# Nanobody design against a DUF2132 domain-containing protein

Target, a DUF2132 domain-containing protein: MSKEQPNNPLHGIKLATILEELYLEYGWEELGYALNINAFKNNPTYKSSLKFLRTTPWAREKVEKFYLKNMID

Starting nanobody, numbered sequentially along the chain: EVQLVESGGGLVRAGGSLRLSCAASLRNPNIVITAMGWFRQDPGKEREFVAAIRMISGYTSYPDSVKGRFTISKDNARNAVYLQMNNLKPEDTAVYYCAVLVRNLITRKRSIYWGQGTQVTVSS

Modelled complex:
């Protein structure tokens, strides 16, 4: 089955900006628990988190959905 | 609609201390500051998170690389935050950028504002 290209409501917003805002508002500890992402639970850094999200589509989708739900009232 | 004034950087020997300051002026009565903090950046690399504080609750967050050495604090009356950096190491050398997260009470949109950056250099 062909996959349709989804509309992305975050089009034009850098992943780095999303993560910067989330780190300022929540911190990495709260983000790790809220997102239930193992890479964020084990002493993550901003740099390692960004690299992980850039290479891991399912995790990026979780972060983007969390951002839409919680940072755009 | 947000102006930032940063200060406190400089050159220090390893083991020394510096205190960074960042004060925000709000020109729009419909925006509020929700969080403030610092990121740092080496030339040619991605920004690295350093510290954040929620302005209402006072909740703070740090990566393991600075935890126990850096302390962020706030002064809500001045819309200011301070970063006390102790036991500085050469790997802490970077440009430190103040970041301010605001929320517009009318549009409900959040935005981040950045300072111009403050050089911190730690010599061995």
């Amino acid at each position: 089955m062909s996959k349709e290209q989804p509309n992305n409501p975050l089009h034009g917003i850098k992943l780095a900006t999303i993560l910067e805002e989330l780190y300022l508002e929540y911190g990495w500890e709260e983000l790790g628990y809220a997102l239930n992402i193992n890479a964020f639970k084990n002493n993550p850094t901003y740099k390692s988190s960004l690299k992980f999200l850039r290479t891991t589509p399912w995790a990026r989708e979780k972060v983007e959905k969390f951002y839409l739900k919680n940072m755009i009232d | 609609e947000v102006q930032l004034v940063e200060s406190g950087g400089g050159l220090v020997r390893a083991g020394g201390s510096l205190r960074l300051s960042c004060a925000a002026s709000l020109r729009n009565p419909n925006i509020v500051i929700t969080a403030m903090g610092w990121f740092r950046q080496d030339p040619g690399k991605e920004r690295e998170f350093v510290a954040a504080i929620r302005m209402i609750s006072g909740y703070t967050s740090y990566p393991d690389s600075v935890k126990g050495r850096f302390t962020i604090s706030k002064d809500n009356a001045r819309n200011a935050v301070y970063l006390q950096m102790n036991n500085l190491k050469p790997e802490d050398t970077a440009v430190y950028y103040c970041a301010v997260l605001v929320r517009n009470l009318i549009t409900r949109k959040r935005s981040i504002y950045w300072g111009q950056g403050t050089q911190v250099t730690v010599s061995s």

All structures and binding outcomes here are computational predictions, not measurements.

## The CDRs around target Leu24 and Gly27

The first mutant carries Ala35Lys in CDR1, where the binder's alanine rests against Leu24 in a target helix. It is expected to be a weaker binder than the starting nanobody, which remains the parent sequence, the design on which new edits are made. No reliable binding arrangement emerges. Lysine probably brings too much length and charge to a close, nonpolar contact.

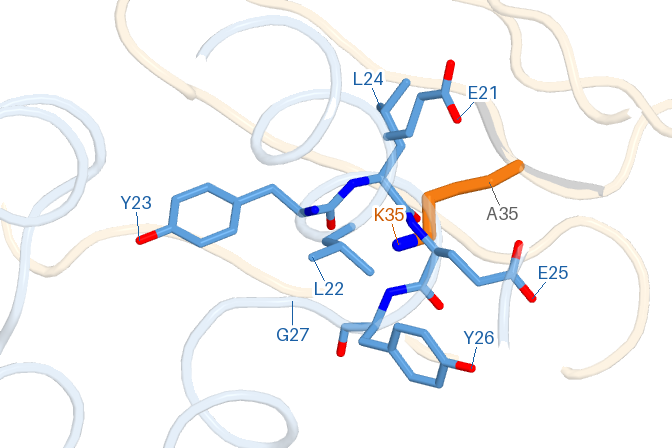
Ala35Lys overlaid on the parent's pose near target Glu21, Leu24 and Glu25, with the old side chain in gray, the new one in orange and target residues in blue. Throughout, dashed lines are the polar contacts of just the one model drawn; the text counts only contacts that most of the models share.

Ser61Gly removes a CDR2 side chain that only grazes target Gly27 and Trp28. A weaker binder is expected, and the edit is dropped. The nanobody's placement becomes uncertain. The serine's slight contacts do little to explain this, though glycine may loosen the local backbone.

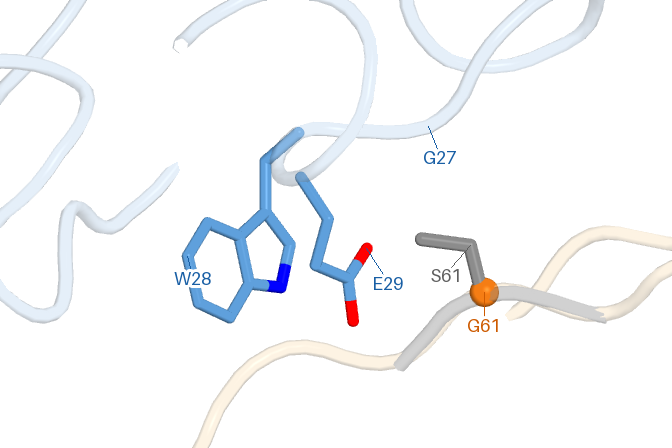
Ser61Gly on the parent's pose, beside target Gly27, Trp28 and Glu29.

In CDR3, Ile112Asp replaces an isoleucine that lies against target Leu24. The mutant is expected to be a weaker binder than the parent sequence, so isoleucine stays. The complex is poorly defined, plausibly because aspartate gives up a hydrophobic contact and puts negative charge near target Glu20 and Glu21.

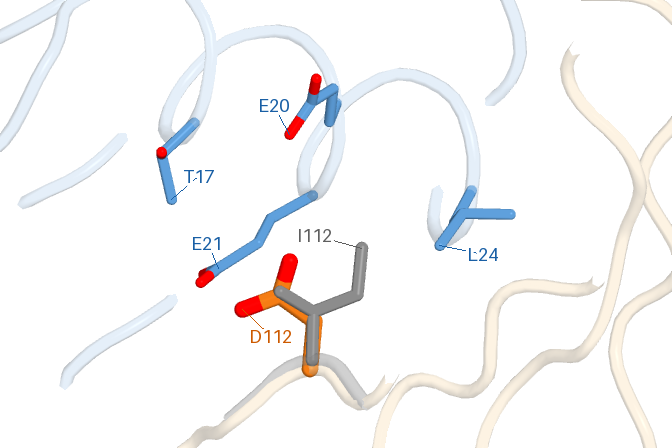
Ile112Asp on the parent's pose, with target Thr17, Glu20, Glu21 and Leu24.

Ser61Trp puts a large aromatic group where the binder's serine brushes target Gly27 and Trp28. This is expected to give a weaker binder and is not kept. Its contacts cannot be assigned with confidence, but the rigid indole may be hard to fit against the target backbone here.

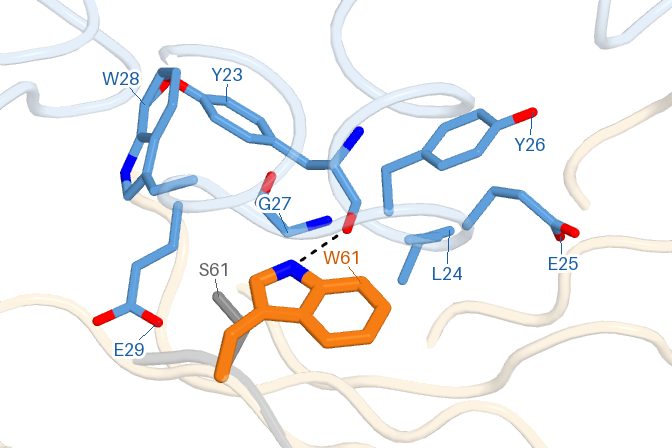
Ser61Trp and the target stretch from Tyr23 to Glu29.

Ser61Ile swaps the same serine, at the margin of target Gly27 and Trp28, for a branched hydrophobic residue. The expectation is a weaker binder, and the parent sequence stands. No dependable pose results. Like tryptophan, isoleucine adds mostly nonpolar bulk, which suggests that filling space is not enough at this site.

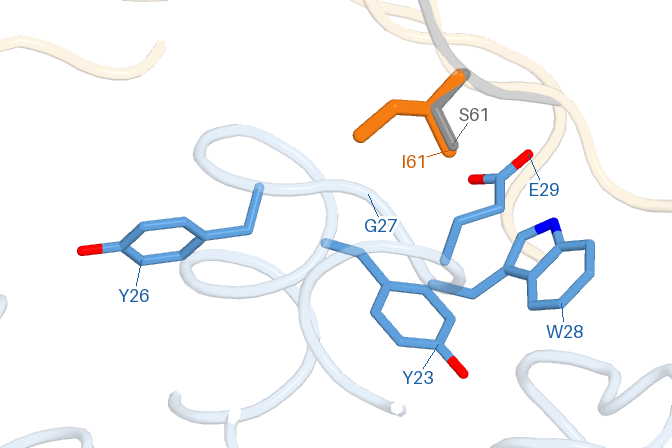
Ser61Ile on the parent's pose, near target Tyr23, Tyr26, Gly27 and Trp28.

Ala35His places an imidazole ring where the CDR1 methyl group meets target Leu24. This mutant is expected to be a weaker binder and is set aside. It finds no clear placement on the target. Histidine and lysine differ in shape and usual charge, so their extra size is the likeliest shared problem.

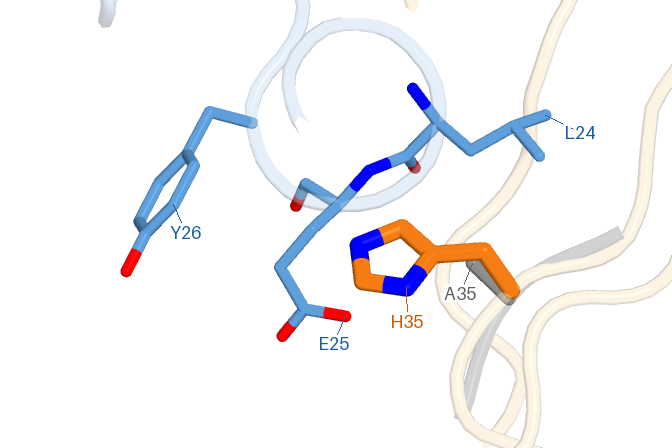
Ala35His on the parent's pose, facing target Leu24, Glu25 and Tyr26.

## CDR3 beside target Met71 and Glu21

Arg110Ser shortens a CDR3 residue that leans on target Met71 and hydrogen-bonds to its backbone. The mutant is expected to be a stronger binder, and it becomes the parent sequence.

Serine keeps both kinds of contact and adds a main-chain to main-chain hydrogen bond with target Met71. Nearby, binder Leu101 now reaches that methionine, and binder Arg103 bonds to the backbone of target Asn70. In the binder's framework, Asp64 gains a hydrogen bond to target Asn43. The smaller side chain probably lets CDR3 settle close enough to the target's C-terminal end for their backbones to pair.

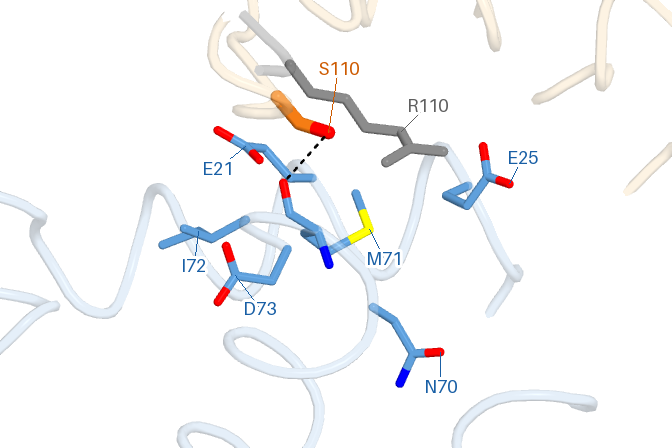
Arg110Ser with target Asn70, Met71, Ile72 and Asp73.

Ile112Arg alters the CDR3 isoleucine, which in this parent sequence touches target Glu20, Glu21 and Leu24. A much weaker binder is expected, and the edit is discarded. There is no trustworthy model of the complex. Although arginine could complement the glutamates, both charges have now fared poorly here, which points to a need for compact, nonpolar packing.

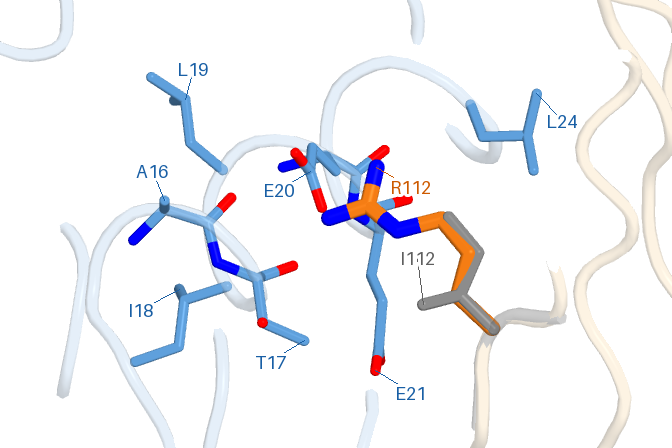
Ile112Arg on the parent's pose, near target Thr17, Glu20, Glu21 and Leu24.

## CDR1 and CDR2 along target Tyr23 to Gly27

Ala52Ile enlarges a CDR2 alanine that sits against target Leu24. The result is expected to be a far weaker binder, so alanine is retained. The nanobody no longer docks convincingly. Isoleucine is chemically a good partner for leucine, so the likely trouble is a lack of room for its branched side chain.

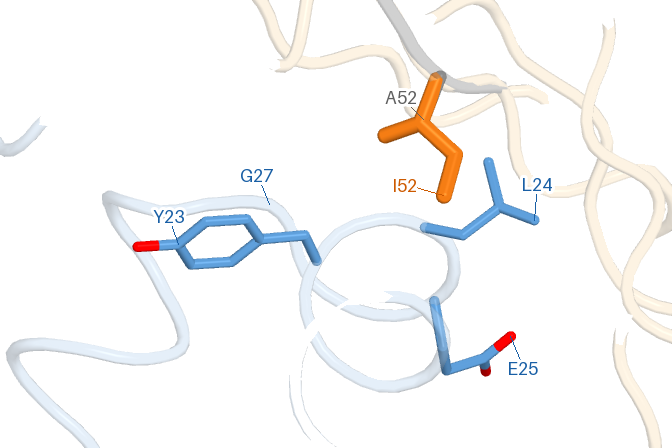
Ala52Ile on the parent's pose, opposite target Tyr23, Leu24, Glu25 and Gly27.

Ser61Arg introduces a long, positively charged side chain where the CDR2 serine skims target Gly27 and Trp28. This mutant is expected to be a much stronger binder. It becomes the parent sequence, now carrying Ser61Arg/Arg110Ser.

The arginine hydrogen-bonds to the backbone of target Tyr23 and Leu24 and lies along target Tyr23, Tyr26 and Gly27. The binder's framework Phe49 also gains packing against target Leu19, Thr45 and Tyr46. In exchange, binder Tyr62 loses its backbone hydrogen bond to target Trp28, and binder Ile112 leaves target Glu20.

Backbone carbonyls at the end of a helix often lack partners within it. Arginine probably succeeds by bringing hydrogen-bond donors to them on a long, flexible chain, a combination that serine, glycine, isoleucine and tryptophan cannot offer.

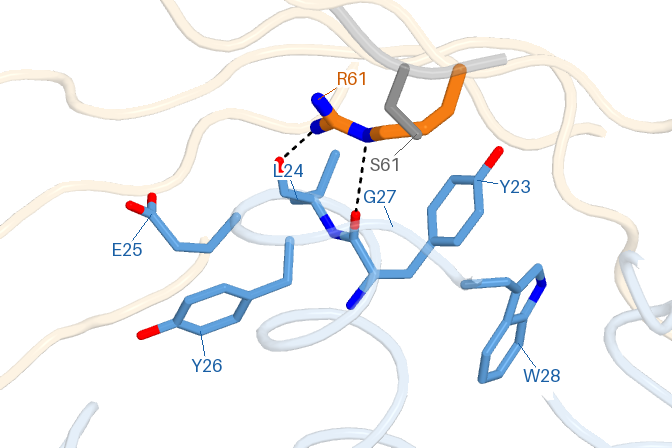
Ser61Arg with target Tyr23, Leu24, Tyr26, Gly27 and Trp28.

With Ala35Trp, the CDR1 alanine touching target Leu24 gives way to the largest side chain. The mutant is expected to be a far weaker binder and is not carried forward. Its binding mode is unresolved. Lysine, histidine and tryptophan all fall short of alanine, supporting the idea that space is limiting here.

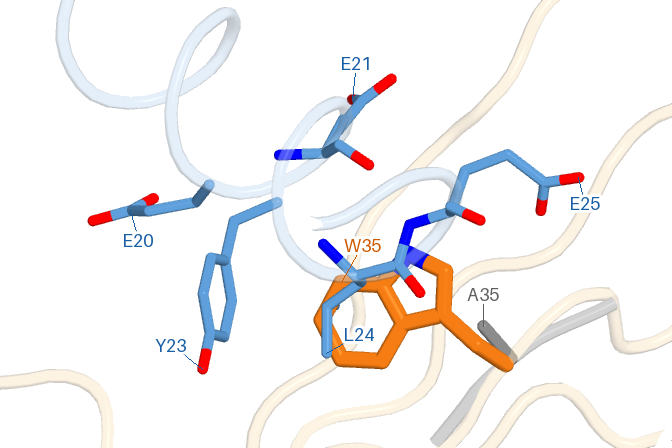
Ala35Trp on the parent's pose, against target Glu20, Glu21, Tyr23, Leu24 and Glu25.

## Contacts near target Glu21, Glu25 and Glu30

Leu101Asn changes a CDR3 leucine that nestles among target Glu21, Leu24, Glu25 and Met71. A much weaker binder than the parent sequence is expected, and leucine stays. No firm set of new contacts emerges. Asparagine is similar in size but polar, and it probably cannot provide the hydrophobic link between target Leu24 and Met71.

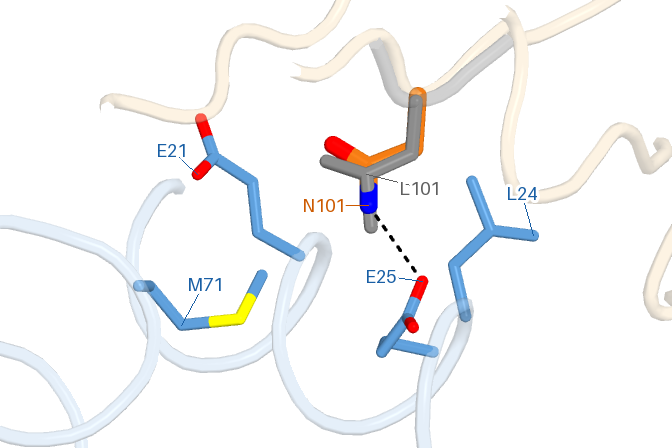
Leu101Asn among target Glu21, Leu24, Glu25 and Met71.

In CDR2, Arg54Tyr replaces an arginine that forms a salt bridge with target Glu30 and a hydrogen bond to the backbone of target Glu25. This mutant is expected to be a far weaker binder and is rejected. It has no well-defined pose. Tyrosine removes a positive charge beside an acidic patch, and its stiff ring may also fit poorly.

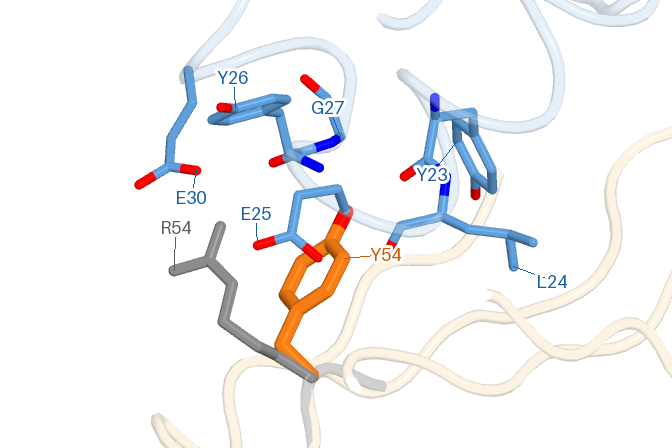
Arg54Tyr on the parent's pose, with target Tyr23 to Gly27 and Glu30.

Leu101Glu puts a carboxylate where the CDR3 leucine contacts target Glu21, Leu24, Glu25 and Met71. It is expected to make a much weaker binder, leaving the parent sequence unchanged. The prediction settles on no clear complex. Repulsion from the target glutamates may contribute, but the neutral asparagine's result suggests that losing hydrophobic packing is damaging enough.

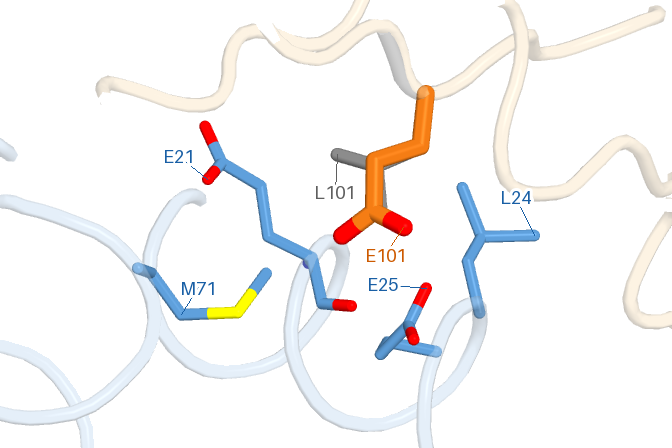
Leu101Glu on the parent's pose, among target Glu21, Leu24, Glu25 and Met71.

Ser111Lys lengthens a CDR3 residue that has only glancing contact with target Glu21. The mutant is expected to be a far weaker binder, so serine is kept. No reliable interface appears, despite the apparent chance of a salt bridge. The original contact does not explain so large an effect; serine may matter for the loop's shape.

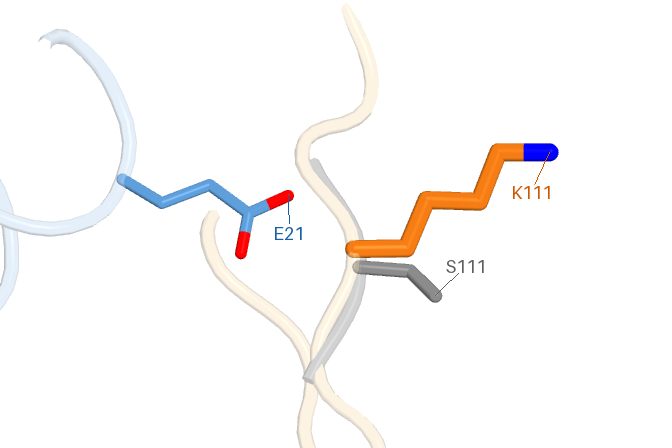
Ser111Lys on the parent's pose, next to target Glu21.

Arg54Lys substitutes another basic residue for the CDR2 arginine that engages target Glu30 and the backbone of target Glu25. The mutant is expected to be about as strong a binder as the parent sequence, which keeps its arginine.

Lysine makes only faint contact with target Leu24, Glu25 and Glu30, while binder Lys109 picks up packing against target Ile72. The salt bridge and hydrogen bond thus seem dispensable, although the new contact may offset their loss. Taken with the tyrosine result, this suggests that a flexible, positive side chain matters more than its exact bonds.

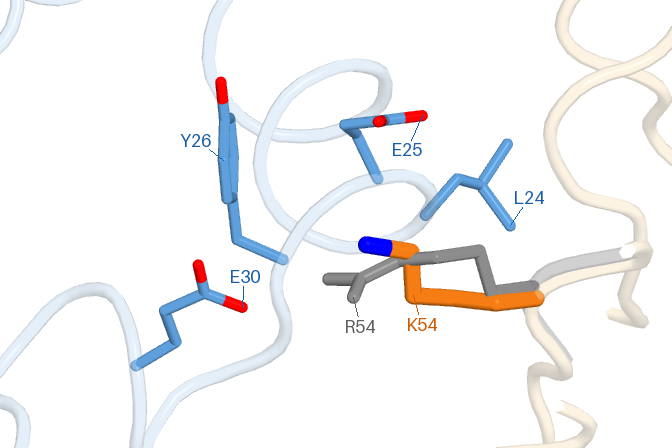
Arg54Lys with target Leu24, Glu25, Tyr26 and Glu30.

## The side chain and backbone of target Leu24

Gly37Tyr adds an aromatic ring at the end of CDR1, where glycine only just reaches target Leu24. A much weaker binder is expected, and the edit is dropped. The nanobody cannot be placed with confidence. Glycine's value probably lies in the space it leaves for the target helix, which tyrosine would fill.

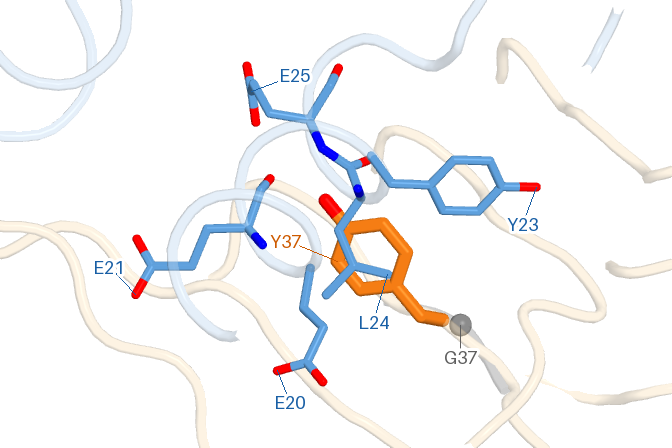
Gly37Tyr on the parent's pose, near target Glu20, Glu21, Tyr23, Leu24 and Glu25.

Ala99Tyr enlarges an alanine at the base of CDR3 that lightly touches target Leu24. This mutant is expected to be a far weaker binder and is not adopted.

The tyrosine does pack against target Leu24 and hydrogen-bond to its backbone, and binder Arg61 gains a bond to the backbone of target Tyr26. However, binder Ala35 shifts from target Leu24 to Glu25, and binder Phe39 trades target Glu20 and Tyr46 for Tyr23. The ring seems to win its own contacts by displacing more valuable packing around it.

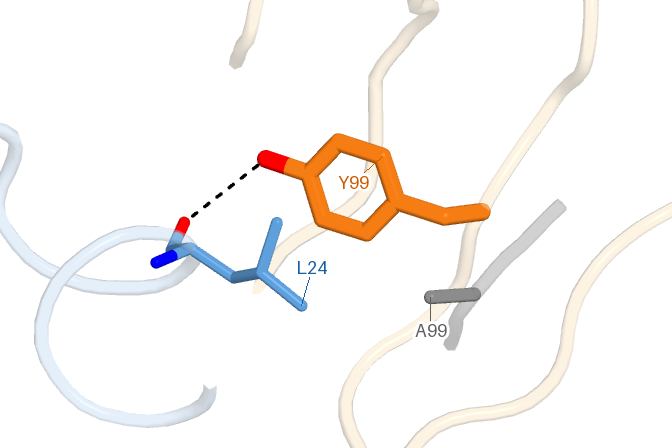
Ala99Tyr beside target Leu24.

Arg61Asp reverses the charge of the CDR2 residue that bonds to the backbone of target Tyr23 and Leu24 and rests on target Tyr23, Tyr26 and Gly27. The expectation is a much weaker binder, so arginine remains. No credible pose is found. Aspartate is short and cannot donate side-chain hydrogen bonds to carbonyls, which fits the inference that this site needs both reach and donors.

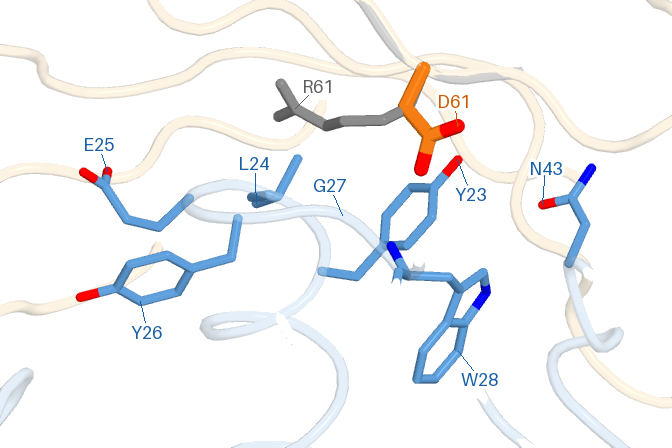
Arg61Asp on the parent's pose, with target Tyr23 to Trp28 and Asn43.

## The whole interface

The best design is Ser61Arg/Arg110Ser, which is expected to be a much stronger binder than the starting nanobody and has a confidently predicted interface.

Final sequence: EVQLVESGGGLVRAGGSLRLSCAASLRNPNIVITAMGWFRQDPGKEREFVAAIRMISGYTRYPDSVKGRFTISKDNARNAVYLQMNNLKPEDTAVYYCAVLVRNLITRKSSIYWGQGTQVTVSS

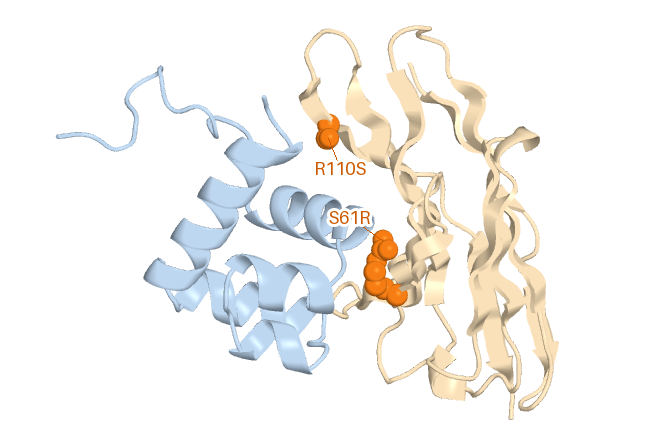
The final complex, with the target in pale blue, the binder in pale orange and the Ser61Arg/Arg110Ser side chains as orange spheres.

The predictions favor a binder that fits closely around target Leu24. On the binder, that means small residues at Ala35, Gly37, Ala52 and Ala99, with hydrophobic side chains at Leu101 and Ile112. The binder's framework extends this surface through the aromatic Phe39, Phe49 and Trp114 and a salt bridge from Arg47 to target Glu20, although no mutant tests these positions.

Around that center, the predictions reward hydrogen bonds to the target's backbone. Binder position 61 does best with arginine, which reaches the helix end at target Tyr23 and Leu24. Binder position 110 does better with serine than arginine, pairing its main chain with that of target Met71. At binder position 54, near target Glu30, either arginine or lysine serves.

The predictions disfavor added bulk at the small positions, polar or charged replacements for binder Leu101 and Ile112, and tyrosine at binder position 54. A nearby target glutamate is not sufficient reason to add positive charge, since Ala35Lys, Ser111Lys and Ile112Arg are all expected to give weaker binders.